# Designing a nanobody against RaiA

The target is the ribosome-associated translation inhibitor RaiA from Bacteroidota.

Target sequence: MEIKIHSVHFHADQKLIDFINDKLSRIEQIFDKIHEAEVFLKLDANSHEVRDKIAEIKLNLPGKILFCEERSKVFEESVDEAVSHMLRQVKKYKEKIQGE

Starting nanobody, numbered sequentially rather than by an antibody scheme: QVQLVESGGGLVQPGGSLRLSCAASGFIFSASGMNWVRQPPGKGLEWVSAISSDGSHIYYADSVEGRFTIIRDNDKKMVYLQMTSLKTEDTAVYYCARVSTVLVDEWDPDIKPEGQGTQVTVSS

All structures and effects described here come from a prediction model and may not reflect real binding.

## Round 1: asparagine in place of Tyr59

The bottom line on this replacement is much poorer predicted binding. The binder's Tyr59 rests against target Ile65 and Phe67, and with asparagine the model finds no reliable binding arrangement. A short, polar amide probably cannot cover these hydrophobic residues as an aromatic ring does. The starting design stays.

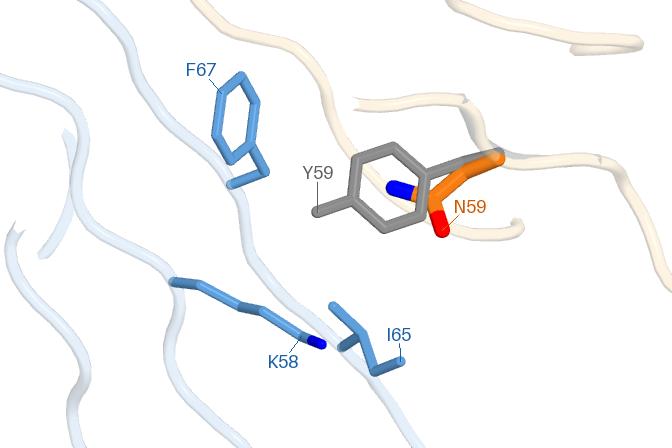
Asparagine (orange) in place of Tyr59 (gray), overlaid on the earlier pose, with target Lys58, Ile65 and Phe67 in blue. These views use one predicted model apiece and draw its polar contacts as dashes; the description keeps to bonds found in a majority of the models.

## Round 2: aspartate in place of Ser30, leucine in place of Ser52, proline in place of Leu103

These three replacements modify the binder, and its predicted affinity falls sharply. Originally, Ser30 grazes target Arg71, Ser52 touches target Phe67, and Leu103 lies against target Lys64 and Leu66. The variant cannot be placed with confidence and is dropped. Leucine may crowd the interface, or proline may distort the backbone pairing made by binder residues 102 and 104, but their effects cannot be separated.

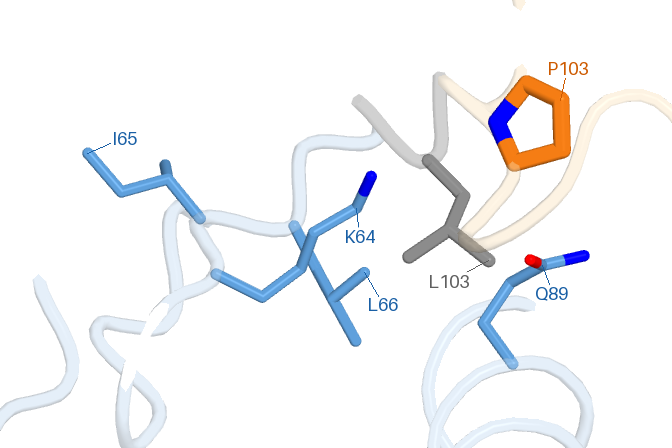
Proline in place of Leu103, with target Lys64, Ile65, Leu66 and Gln89.

## Round 3: alanine in place of Gly33, isoleucine in place of Ser100, aspartate in place of Glu106

Against the best design so far, this trio is predicted to be weaker. Ala33 gains contact with target Phe67 and Glu69. Ile100 trades a hydrogen bond to target Glu70 for packing against it and target His85. Asp106 keeps the salt bridge to target Lys96 but loses the one to Lys64, perhaps because it is shorter. The polar losses may outweigh the new packing, and none of the three is kept.

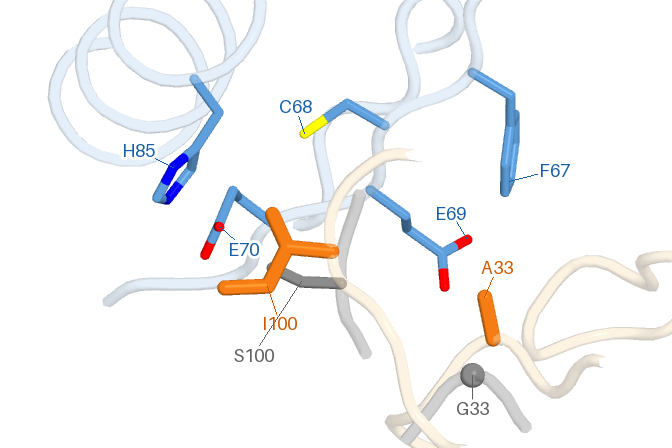
Isoleucine in place of Ser100 and alanine in place of Gly33, with target Phe67, Glu69, Glu70 and His85.

## Round 4: threonine in place of Ser100

As a variant of the starting design, Thr100 is a weaker predicted binder. It preserves serine's backbone pairing with target Glu69 and hydrogen bond to target Glu70, and adds packing against the latter. These contacts do not explain the decline. Serine stays.

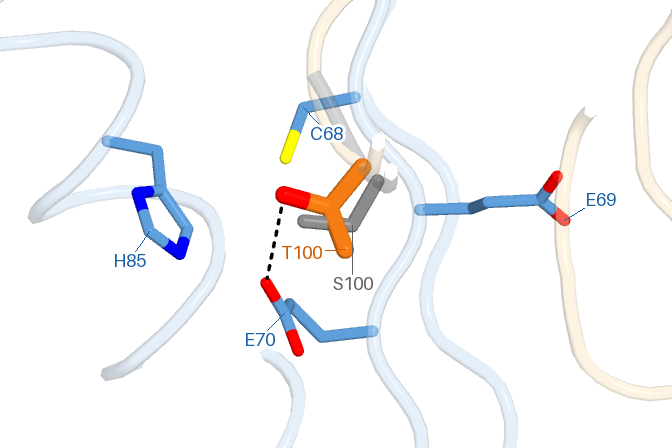
Threonine in place of Ser100, with target Glu69, Glu70 and His85.

## Round 5: serine in place of Ala31, proline in place of Ser100, glycine in place of Lys112

Following these replacements, the modelled complex is less stable. Ser31 adds hydrogen bonds to target Arg71, while Pro100 meets target His85 but gives up the hydrogen bond to target Glu70. Position 112 has no consistent target contact either way. Binder Asp108 and Asp110 even gain salt bridges to target Arg88, so added contacts need not make a better design. The set is discarded.

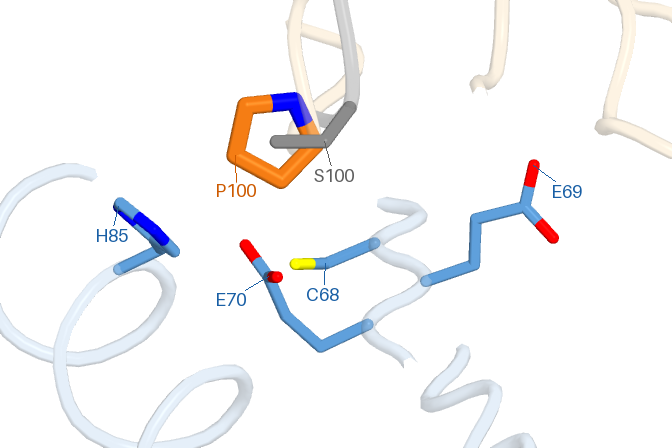
Proline in place of Ser100, with target Glu69, Glu70 and His85.

## Round 6: arginine in place of Ser52

For Arg52, the bottom line is far poorer computed binding. Serine sits against target Phe67, whereas arginine leaves the binder without a convincing placement. As the Leu52 variant also suggests, there may be little room here. Serine is retained.

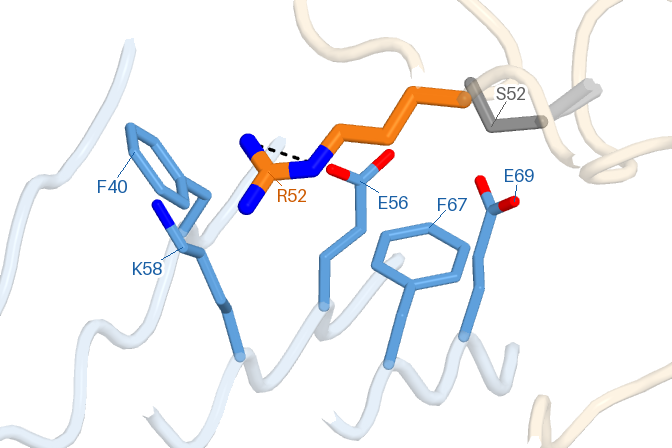
Arginine in place of Ser52, with target Phe40, Glu56, Lys58, Phe67 and Glu69.

## Round 7: isoleucine in place of Gly33

The binder is modified with Ile33, and its predicted affinity rises. Glycine only brushes target Glu69, while isoleucine lies across Phe67, Cys68 and Glu69 of that strand. Filling this space apparently outweighs three lost contacts: binder Tyr59 with target Ile65, binder Thr101 with target Cys68, and the hydrogen bond from binder Ser100 to target Glu70. This becomes the best design so far.

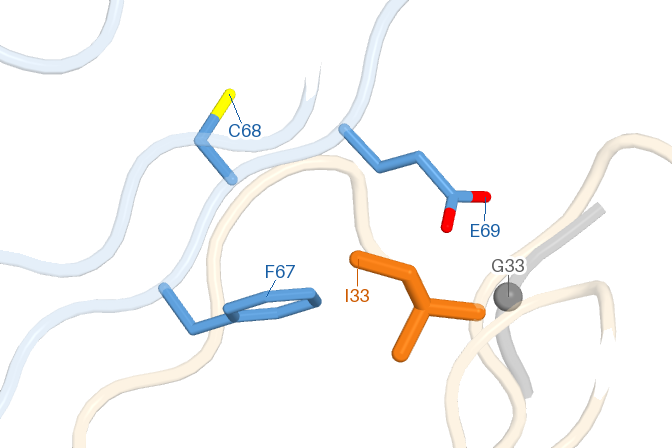
Isoleucine in place of Gly33, with target Phe67, Cys68 and Glu69.

## Round 8: isoleucine in place of Val102

Compared with the best design so far, Ile102 is expected to bind more weakly. Both residues pair their backbone with target Phe67 and pack against it, so the contacts offer no explanation for the cost of the extra carbon. Valine stays.

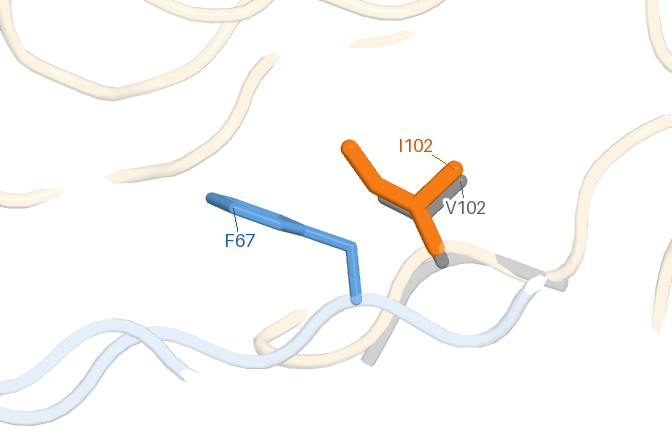
Isoleucine in place of Val102, with target Phe67.

## Round 9: phenylalanine in place of His57

As a variant of the best design so far, Phe57 is a weaker binder in the model. Both rings touch target Phe40 and Phe67, but only histidine can hydrogen-bond to target Glu56. Setting a nonpolar ring against that carboxylate is probably costly, and binder Val102 also loses its packing against Phe67. Histidine is kept.

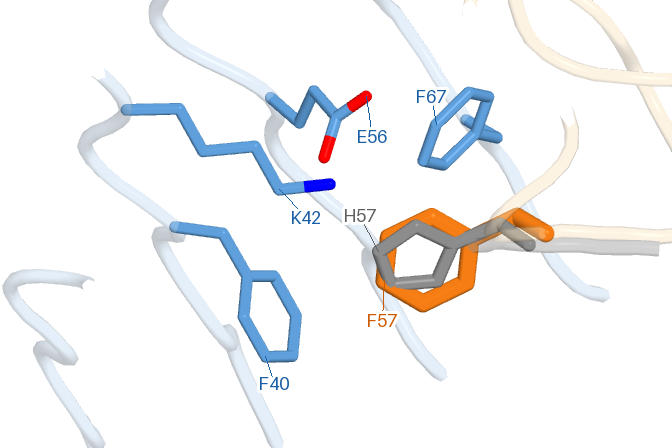
Phenylalanine in place of His57, with target Phe40, Glu56 and Phe67.

## Round 10: serine in place of Ala31

Following this replacement, the predicted complex is about equally stable. Serine keeps alanine's contact with target Arg71 and adds a hydrogen bond to it. That bond may merely repay the cost of removing water from both partners. Alanine remains.

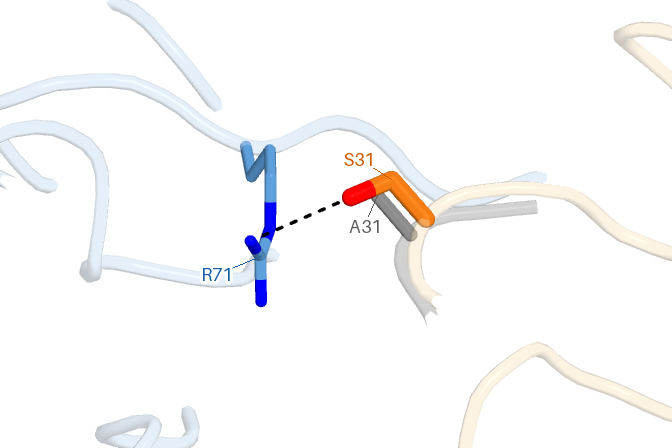
Serine in place of Ala31, with target Arg71.

## Round 11: threonine in place of Ser56

The bottom line on Thr56 is that predicted binding is essentially unaffected. Either residue hydrogen-bonds to target Lys42, and the added methyl group finds no new partner. Serine is carried forward.

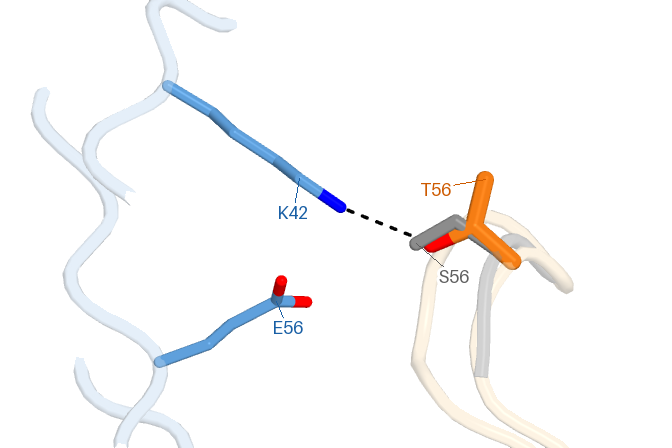
Threonine in place of Ser56, with target Lys42 and Glu56.

## Round 12: tyrosine in place of Ser52, proline in place of Ser53, aspartate in place of Ser100

With these changes to the binder, its computed affinity drops steeply. Beforehand, Ser52 touches target Phe67, Ser53 hydrogen-bonds to target Glu69, and Ser100 skims the target around Glu69, Glu70 and His85. The variant has no dependable pose and is set aside. Crowding by tyrosine, proline's lack of hydrogen-bond donors and repulsion between aspartate and the glutamates are all possible causes.

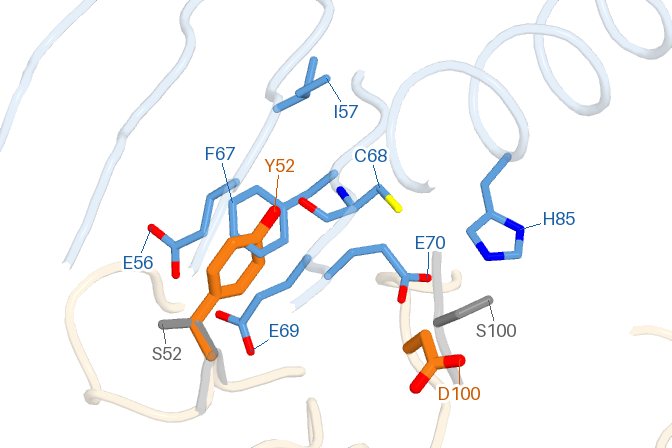
Aspartate in place of Ser100 and tyrosine in place of Ser52, overlaid on the earlier pose, with target Glu56, Phe67, Glu69, Glu70 and His85.

## Round 13: valine in place of Thr101

Against the best design so far, Val101 is predicted to be stronger. Threonine leans on target Gln89, while valine also reaches target Cys68, His85 and Met86, spanning strand and helix. The two side chains have similar shapes, so this site seems to prefer a methyl group to a hydroxyl. The gain comes despite binder Asp54 approaching the like-charged target Glu69. Valine is adopted.

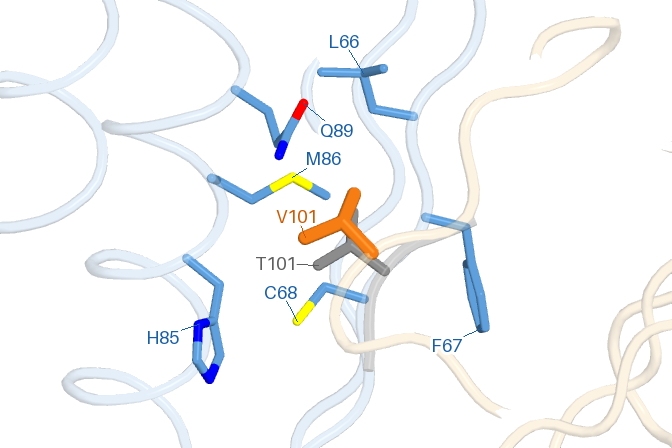
Valine in place of Thr101, with target Cys68, His85, Met86 and Gln89.

## Round 14: tyrosine in place of Ala31, valine in place of Ser53, aspartate in place of Ile111

This variant of the best design so far is a stronger predicted binder. Tyr31 keeps the contact with target Arg71 and reaches target Glu49, adding packing and a hydrogen bond. Val53 retains the backbone hydrogen bond to target Glu69 and exchanges the side-chain one for packing. Position 111 makes no lasting target contact before or after.

Elsewhere, binder Glu106 gains packing against target Lys64, Asp108 a hydrogen bond to target Gln89, and Asp110 a salt bridge to target Lys92. Binder Asp54 is no longer close to target Glu69. No single replacement can take the credit, and all three go forward.

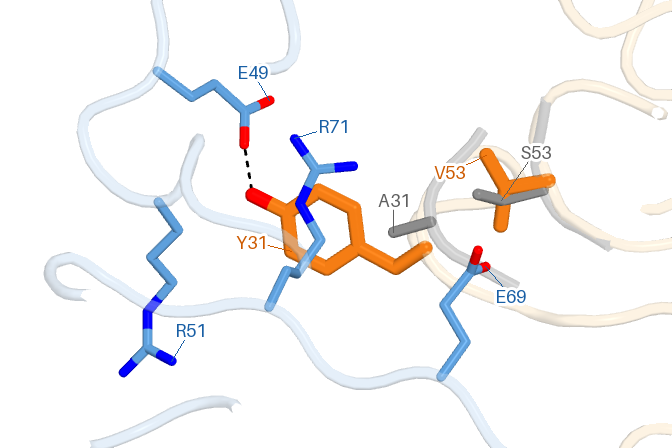
Tyrosine in place of Ala31 and valine in place of Ser53, with target Glu49, Arg51, Glu69 and Arg71.

## Round 15: phenylalanine in place of Tyr59, histidine in place of Ser100, lysine in place of Glu106

Following these replacements, the complex is expected to be less stable. Phe59 still touches target Phe67, and His100 adds a hydrogen bond to target His85. Lys106, however, forfeits the salt bridges to target Lys64 and Lys96 and puts a positive charge near the latter. Binder Val104 also loses its backbone hydrogen bond to Lys64. The charge reversal is a likely cause, though it is not tested alone. The variant is dropped.

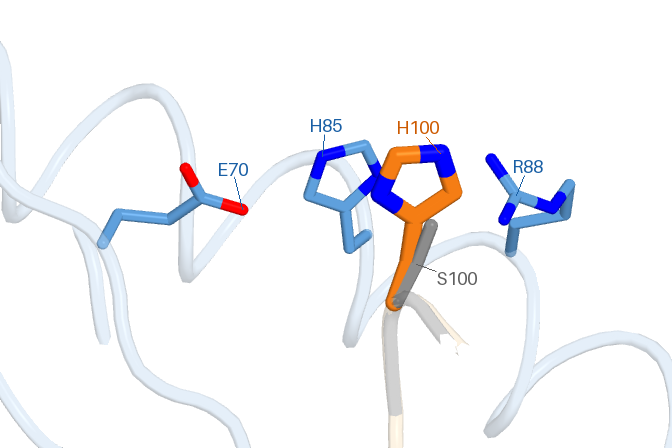
Histidine in place of Ser100, with target Glu70, His85 and Arg88.

## Round 16: threonine in place of Val101

The bottom line on restoring Thr101 is much poorer predicted binding. Valine nestles among target Cys68, His85, Met86 and Gln89, whereas threonine makes only glancing contacts. Binder Ser30, Ile33 and Ser100 also lose contacts with target Arg71, Cys68 and His85, respectively, which suggests that valine helps seat the wider interface. Valine stays.

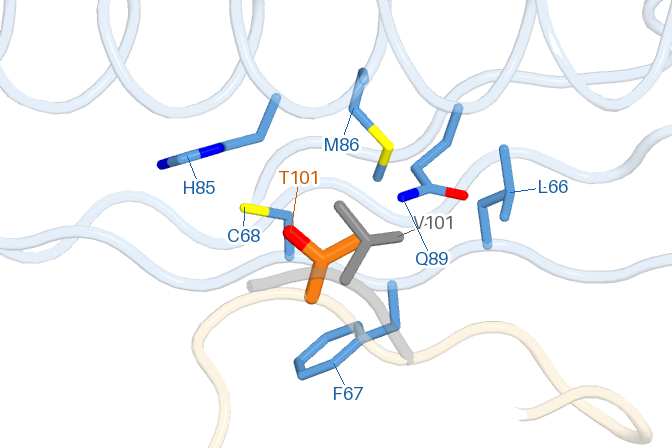
Threonine in place of Val101, with target Cys68, His85, Met86 and Gln89.

## The final design and what RaiA wants from a binder

The best design overall comes from round 14 and is predicted to bind far better than the start. Its replacements are Tyr31, Ile33, Val53, Val101 and Asp111.

Final sequence: QVQLVESGGGLVQPGGSLRLSCAASGFIFSYSIMNWVRQPPGKGLEWVSAISVDGSHIYYADSVEGRFTIIRDNDKKMVYLQMTSLKTEDTAVYYCARVSVVLVDEWDPDDKPEGQGTQVTVSS

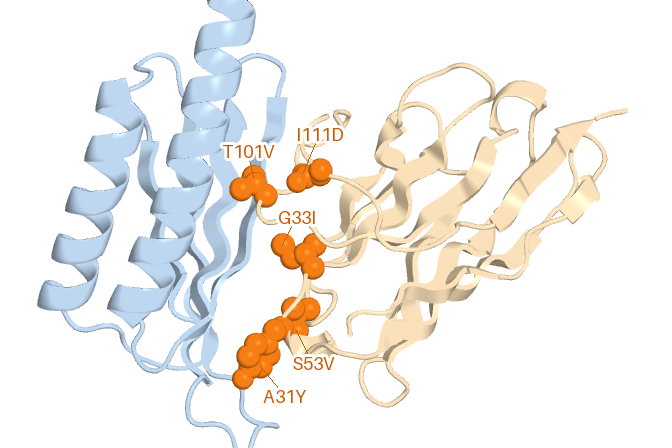
The final complex, with the target pale blue, the binder pale orange and side chains that differ from the start as orange spheres.

The predictions favor a binder that pairs the backbone of Val102 and Val104 with target Phe67 and Ile65, and adds well-fitted hydrophobic side chains nearby. The clearest gains are isoleucine at binder position 33, over the target strand, and valine at 101, between strand and helix.

Around this core, they favor an aromatic ring at binder position 59, a hydrogen-bonding histidine at 57, and either serine or threonine at 56. Tyr31 and Val53 are supported only as a set with Asp111. Acidic binder residues at 54, 106, 108 and 110 complement the target's lysines.

The predictions argue against threonine at binder position 101, isoleucine at 102 and bulk at 52. Every variant that replaces Ser100 or Glu106 or introduces proline also fares worse, although among these only Thr100 is tested alone.